# Mutating a nanobody against a bacterial nucleotidyltransferase domain-containing protein

Target, a bacterial nucleotidyltransferase domain-containing protein: MNIAKSKIKRRKSSVFRYKVIRKIRERISEYRPDKVYLFGSYARGEADELSDIDLVVIKETGEAFFDRIRHILKILDLNRAVDVLVYTPLEFQEMLQRENAFAEMILEEGILIYGR

Starting nanobody, numbered sequentially along the chain: QVQLVESGGGLVQAGGSLRLSCAASGYTSSIKAMGWFRQAPGKEREGVAAMPLKYDLPLYADSVKGRFTISRDKGKNTVYLQMDSLKPEDTATYYCAAGEGRSAVLDPSQWGQGTQVTVSS

The predicted pose of the binder on its target:
Amino acid sequence: MNIAKSKIKRRKSSVFRYKVIRKIRERISEYRPDKVYLFGSYARGEADELSDIDLVVIKETGEAFFDRIRHILKILDLNRAVDVLVYTPLEFQEMLQRENAFAEMILEEGILIYGR
Amino acid sequence: QVQLVESGGGLVQAGGSLRLSCAASGYTSSIKAMGWFRQAPGKEREGVAAMPLKYDLPLYADSVKGRFTISRDKGKNTVYLQMDSLKPEDTATYYCAAGEGRSAVLDPSQWGQGTQVTVSS
Repeated sequence: MNIAKSKIKRRKSSVFRYKVIRKIRERISEYRPDKVYLFGSYARGEADELSDIDLVVIKETGEAFFDRIRHILKILDLNRAVDVLVYTPLEFQEMLQRENAFAEMILEEGILIYGR
Repeated sequence: QVQLVESGGGLVQAGGSLRLSCAASGYTSSIKAMGWFRQAPGKEREGVAAMPLKYDLPLYADSVKGRFTISRDKGKNTVYLQMDSLKPEDTATYYCAAGEGRSAVLDPSQWGQGTQVTVSS
């Protein structure tokens, strides 16, 4: 079966049933990322109150690596553990071209919660 | 309570290499990332490299990218920093760090005592 042309929109409401994910989407817009992917237990629907929140942010930026993460954590201002990584579009594209297992996992299992 | 033990520092000529190691012991189940910071005299401590333990995903400061490699022993809470093409500007005290999530890069909760790296010209 070939499903390459299926345009069935994944219901974003399935992950947005979590209040914290809605809050992240609202707050992360201040950063104006290109894309935000959710992965890990929240993306799999297995999260509870103690689960980490796992994010990959795609953002065109000249900021140094550590400053990107610090900037987002300030914007999110959560009382929860948040694991966030920030890549530029070029950095992420290069990871995919090199068949980086993490980048491939994000495309296969990640849920886009911000951007297109 | 987590204990971090660094080793491998020393004196090396510019262009040379060193390998640092850091072992974590104690209550290590809360550790989500390990990494390395450095501090030169008169400067603020800065992040160098980090390894999220869940994903084997090396992260680097721009100043060391391509020259330094962080790695870990699979199944252990031990990380290594291979430092190649060393420059005098790399001279600093290097600290192993650990924390929840990626906090080892931003605000680590546990620190080692540090190991001196001196790069002579």

All structures and binding effects here are a model's computed estimates, and none has been measured.

1. L106→E is worth a look, because it is predicted to leave binding about where it is in the starting design, our first reference. In the binder's CDR3, L106 rests against target F66, I69 and R70. Glutamate keeps only R70, with which it forms a salt bridge, while binder L59 picks up target F66. The new interactions may simply offset the lost hydrophobic contact. The reference stays.

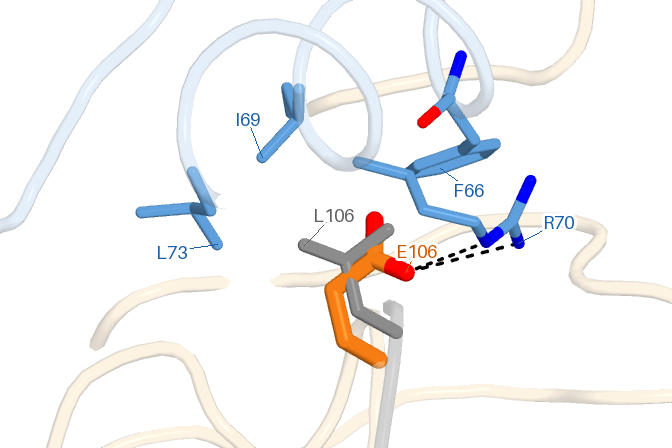
L106→E near target F66, I69, R70 and L73, with the old side chain in gray, the new one in orange and target residues in blue. In every panel, a dashed line is a polar contact in that particular model; some don't hold up in repeat predictions, and the text doesn't count them.

2. This variant models L57→F/V105→S, which appears to leave predicted binding about the same. In CDR2, position 57 moves from target F102 to M95 and N100, while in CDR3 the serine gives up valine's contact with target F66. The pose also shifts: binder A33 and F37 meet target F66 and binder A50 meets F65, while binder L59 leaves L85 and binder A61 leaves F66. With so much rearranged, neither mutation can be judged alone, and neither is kept.

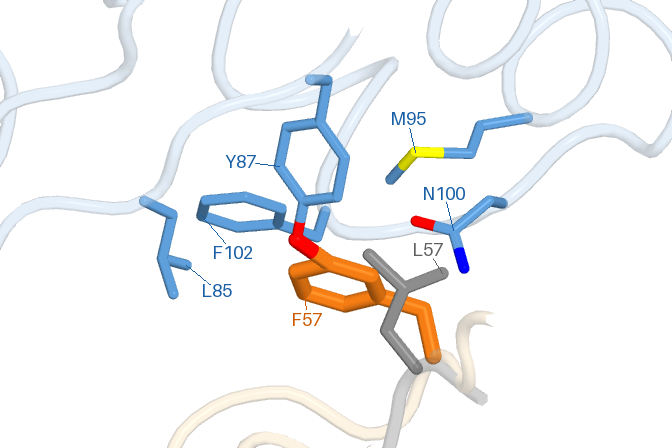
L57→F near target Y87, M95, N100 and F102, with the old binder superimposed on the new pose.

3. Here R102→F is examined, and predicted binding is enhanced. This CDR3 arginine forms a salt bridge with target D83, as well as a hydrogen bond through its own backbone. Phenylalanine keeps the backbone bond and the contact with D83, and also reaches target F66, I69 and L85. Covering that nonpolar surface seems to outweigh losing both the salt bridge and binder V105's contact with F66. This variant becomes the reference.

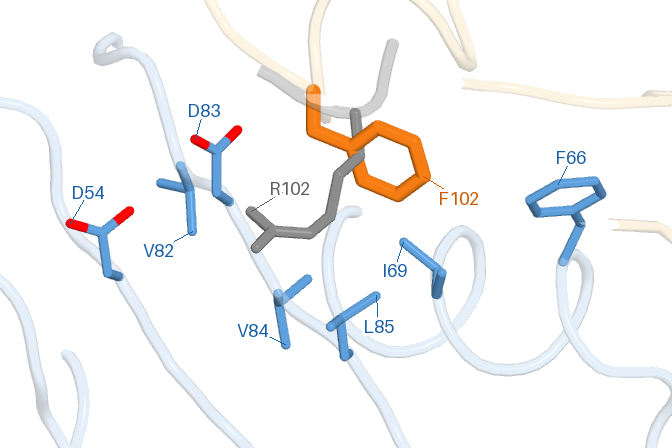
R102→F among target F66, I69, D83 and L85.

4. V105→S on its own deserves a look, because it is predicted to impair binding. In the current reference, binder V105 makes no lasting contact with the target, and neither does the serine. The contacts therefore do not explain the loss, though an effect on the shape of CDR3 is possible. Valine stays.

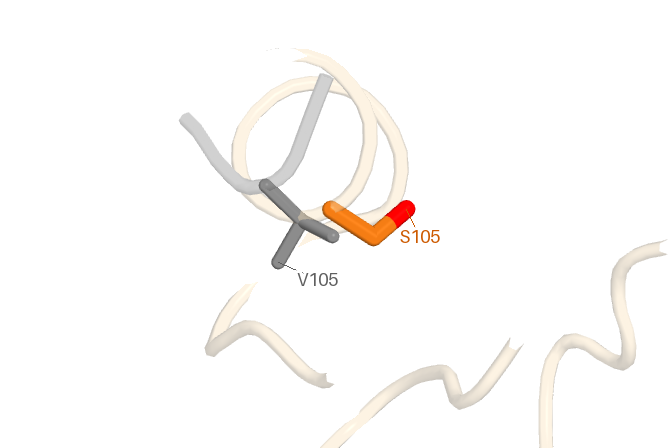
V105→S, with no target residue close enough to be drawn.

5. What is modeled next is G101→R/A104→L, and it appears to enhance binding greatly. Binder G101 only grazes target D83, whereas the arginine lies against target A81. Position 104 has no persistent contact as either alanine or leucine. So small a change in contacts hardly accounts for the gain; replacing a flexible glycine might steady CDR3, but the two mutations are not tested apart. Both enter the reference.

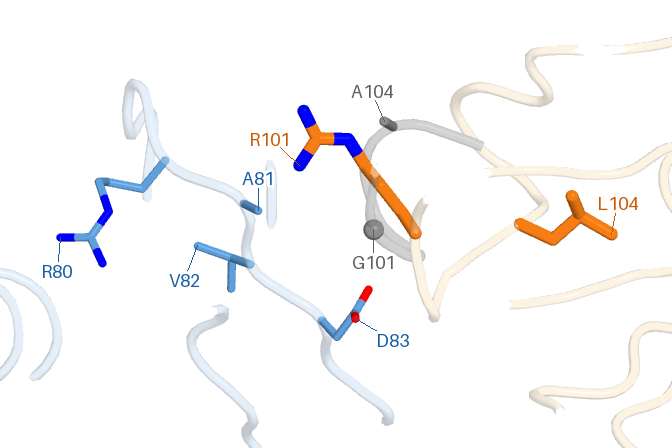
G101→R/A104→L beside target R80, A81, V82 and D83.

6. Here P52→A/S103→H is examined, and computed binding improves. Position 52, in CDR2, stays clear of the target before and after. In CDR3, S103 hydrogen-bonds to target D83, and the histidine trades that bonding for contact with target I69. Elsewhere, binder K32 in CDR1 gains a salt bridge to D83, and binder V105 settles against I69. Fuller coverage of the target's helix and a new partner for D83 may explain the gain, which belongs to the pair. Both mutations are carried forward.

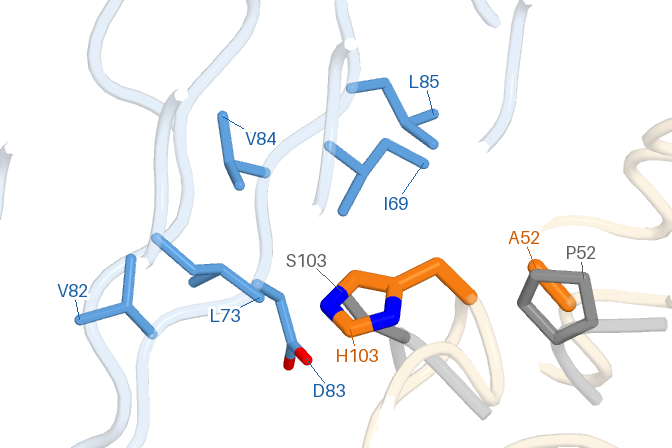
P52→A/S103→H, with target I69, L73, D83 and L85 drawn.

7. F102→Y merits a look, because it is expected to weaken binding. By now binder F102 sits against target F39, D83 and L85. Tyrosine keeps its hold on D83, including the backbone hydrogen bond, but loses F39 and L85. The added hydroxyl probably suits this nonpolar spot poorly, and a new hydrogen bond from binder R101 to the backbone of target V82 does not make up the difference. Phenylalanine stays.

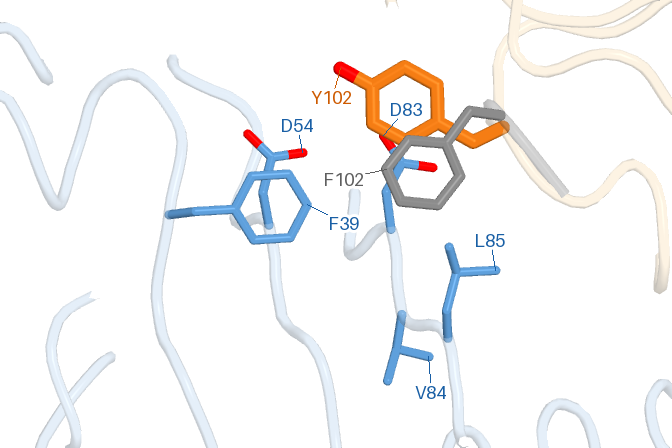
F102→Y near target F39, D54, D83 and L85.

8. The mutation modeled in this case is Y55→R, and it appears to impair binding. In CDR2, Y55 nestles against target F39, F102 and M105. Arginine keeps the phenylalanines and adds a salt bridge to target D54, but loses M105. Binder K54 also ceases to sit near the like-charged target R44. Since the variant falls behind despite these electrostatic gains, an aromatic ring likely fits this hydrophobic patch better. The reference is unchanged.

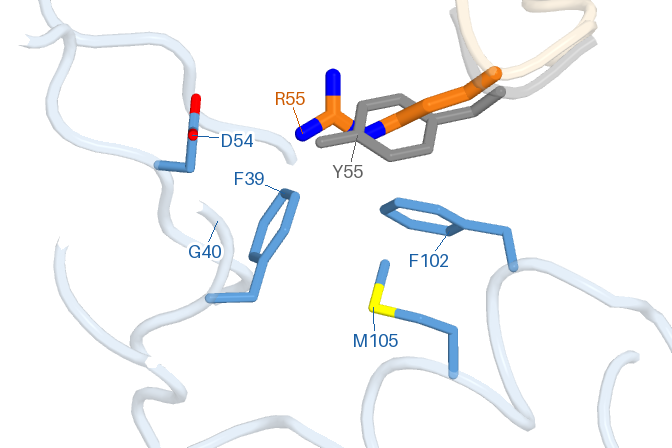
Y55→R near target F39, D54, F102 and M105.

9. Here L57→P is examined, and predicted binding is sharply diminished. Binder L57 leans on target F102, but with proline the model cannot place the binder reliably, so there are no new contacts to interpret. Proline restricts the backbone and lacks an amide hydrogen, so it may distort CDR2 as well as removing leucine's reach. Leucine is retained.

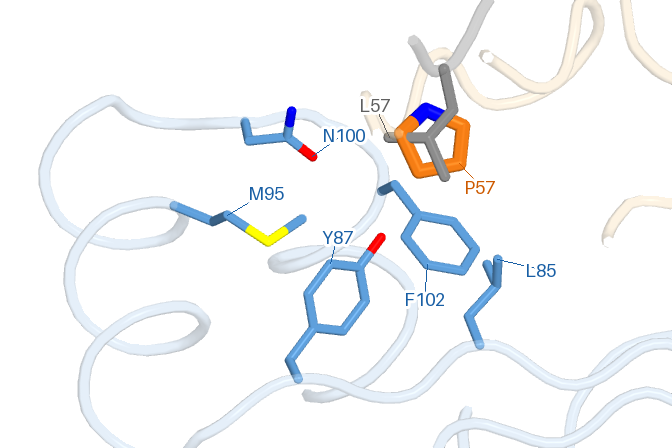
L57→P, with target L85, Y87, M95, N100 and F102 drawn.

10. V105→L is worth examining, because it lowers predicted binding. Binder V105 now lies against target F66, I69 and R70, whereas leucine touches only F66. Binder L106 also loses target L73, although binder H103 gains contact with D83. Leucine is just as nonpolar as valine, so the likely problem is shape: the longer side chain may keep CDR3 from lying flush with the helix. Valine stays.

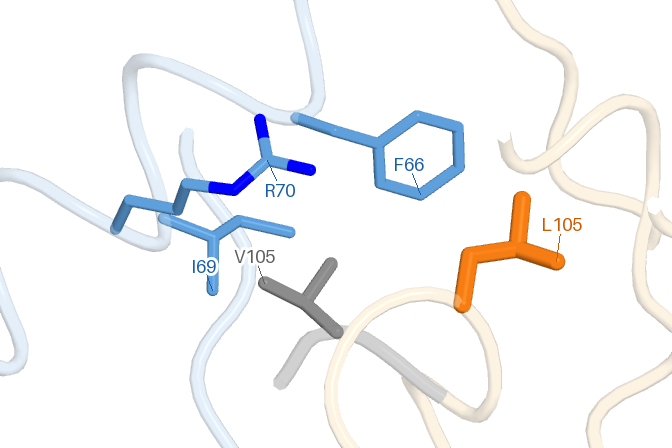
V105→L beside target F66, I69 and R70.

11. This variant models Y55→Q/L59→I, which appears to impair binding severely. Glutamine at binder position 55 keeps target F102 but loses F39 and M105. At position 59, also in CDR2, isoleucine touches target F65, F66 and L85 just as leucine does. The contacts point toward the missing aromatic ring, consistent with Y55→R, but a cost from isoleucine's different branching cannot be excluded. Neither mutation is kept.

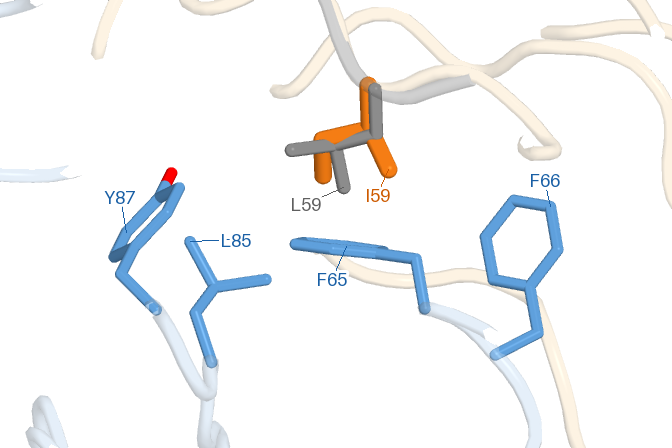
L59→I, from the Y55→Q/L59→I variant, near target F65, F66, L85 and Y87.

12. Here K54→N is examined, and predicted binding is essentially unaffected. In CDR2, binder K54 places its positive charge near target R44. Asparagine removes that pairing and makes no stable contact of its own. Any repulsion is presumably weak, as it can be when flexible side chains are exposed to water. The reference keeps its lysine.

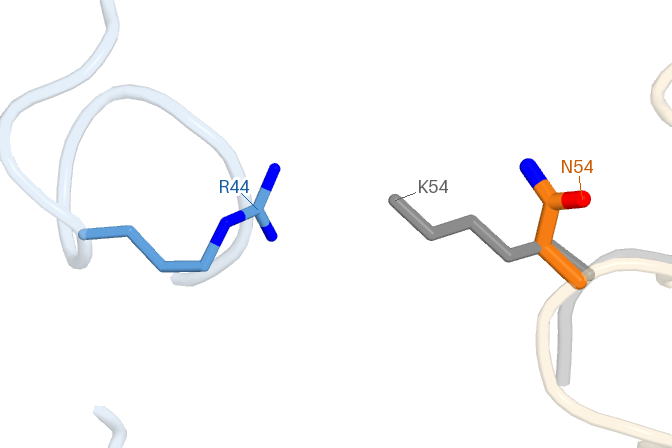
K54→N near target R44.

13. L59→V/F102→I is worth a look, because it is predicted to reduce binding. Valine at binder position 59 holds target F65 and F66 but no longer reaches L85. Isoleucine at binder position 102 keeps target D83, the backbone hydrogen bond and L85, but loses F39. Both side chains remain hydrophobic while getting smaller, so either could leave the interface less well filled. Neither is adopted.

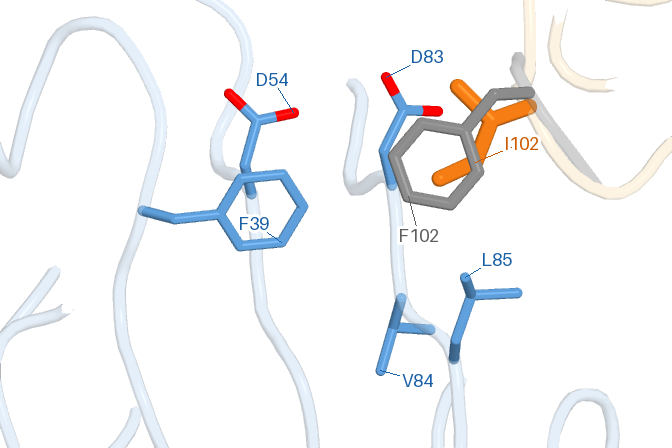
F102→I, from the L59→V/F102→I variant, near target F39, D83 and L85.

14. What is modeled in this case is L59→V alone, and it appears to weaken binding. Again the binder's valine touches target F65 and F66 and falls short of L85, which suggests that leucine's extra length matters. This mutation could by itself account for the previous variant's decline, leaving the separate effect of F102→I uncertain. Leucine stays.

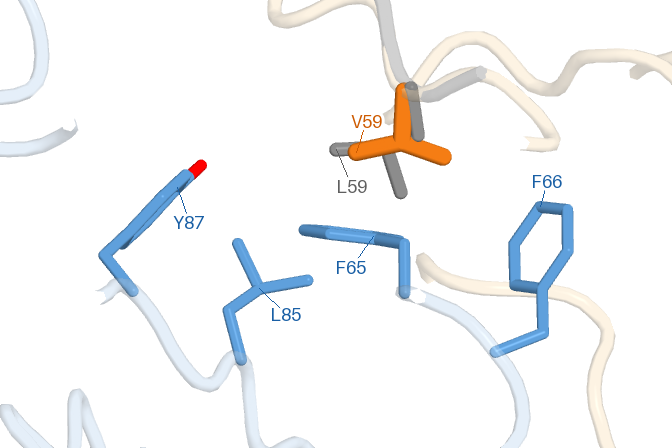
L59→V near target F65, F66, L85 and Y87.

15. Here L57→T/L59→S is examined, and computed binding is greatly diminished. Threonine only brushes target Y87, M95 and F102, where binder L57 sits firmly on F102. Serine keeps target F65 but loses F66 and L85. Nearby in the framework, binder A61 leaves F66 and binder D62 loses its hydrogen bond to the backbone of F65. A new salt bridge from binder K65 to target E91, and the parting of binder K54 from target R44, do not compensate. Small polar residues probably cover this hydrophobic surface poorly, though the blame cannot be divided between them. The reference stands.

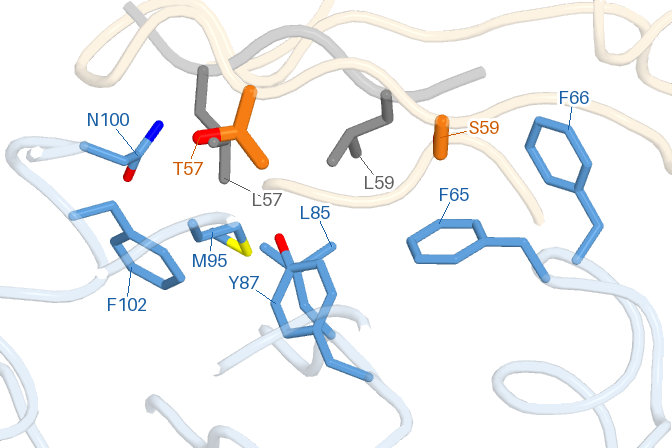
L57→T/L59→S near target F65, F66, L85, Y87, M95 and F102.

16. L57→F by itself deserves a look, because it is predicted to impair binding heavily. The ring at binder position 57 abandons target F102 for Y87, M95 and N100, suggesting that it does not fit where leucine sits. The same mutation is part of the neutral variant 2, but there it comes with V105→S, an earlier CDR3 and a shifted pose. Tolerance in one setting need not transfer to another. Leucine stays.

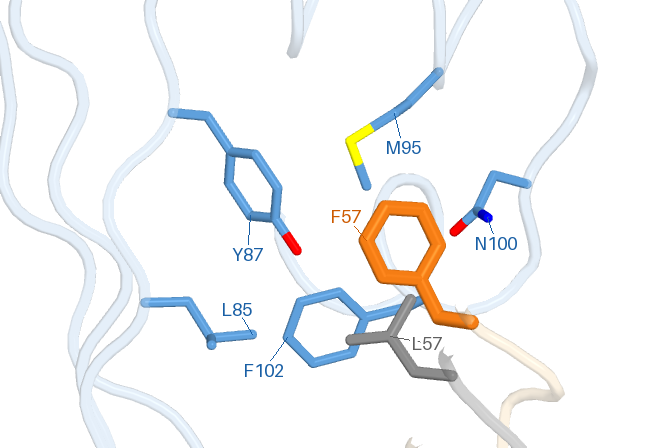
L57→F near target Y87, M95, N100 and F102.

The best design overall is variant 6, which carries P52→A/G101→R/R102→F/S103→H/A104→L. It is predicted to bind far better than the starting nanobody, and its interface is modeled with confidence.

Final nanobody: QVQLVESGGGLVQAGGSLRLSCAASGYTSSIKAMGWFRQAPGKEREGVAAMALKYDLPLYADSVKGRFTISRDKGKNTVYLQMDSLKPEDTATYYCAAGERFHLVLDPSQWGQGTQVTVSS

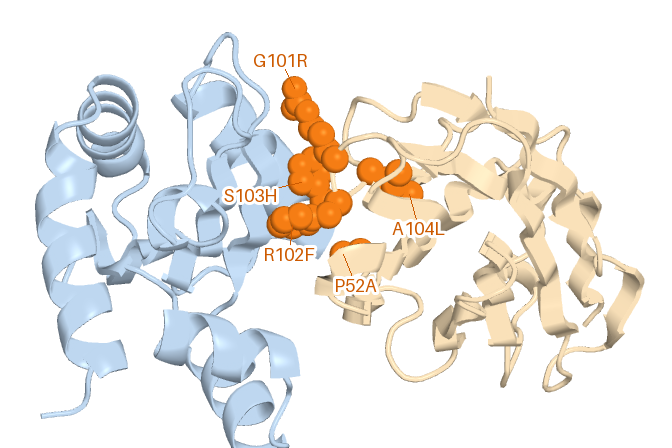
The final complex, with the target in pale blue, the binder in pale orange and the side chains that differ from the start as orange spheres.

For this target, the predictions favor closely fitted hydrophobic side chains. In the binder's CDR2, they prefer aromatic Y55 against target F39, F102 and M105, leucine at 57 against target F102, and leucine at 59 spanning target F65, F66 and L85. In CDR3, they prefer phenylalanine at 102, covering target F39 and L85 while its backbone hydrogen-bonds to D83, and compact V105 against target F66, I69 and R70. Binder H103 and L106 extend the contact along that helix. Binder R101 with L104, and A52 with H103, are supported only as pairs.

Polar contacts complete the modeled interface: binder K32 forms salt bridges with target D52 and D83, and binder D62 hydrogen-bonds to the backbone of target F65. Binder position 54 appears tolerant, as does 106 in the starting design. The predictions argue against proline or phenylalanine at binder position 57 in the final design, shorter side chains at 59, tyrosine at 102, and serine or leucine at 105. They also give no reason to trade hydrophobic contact for a salt bridge, an exchange that at best breaks even here.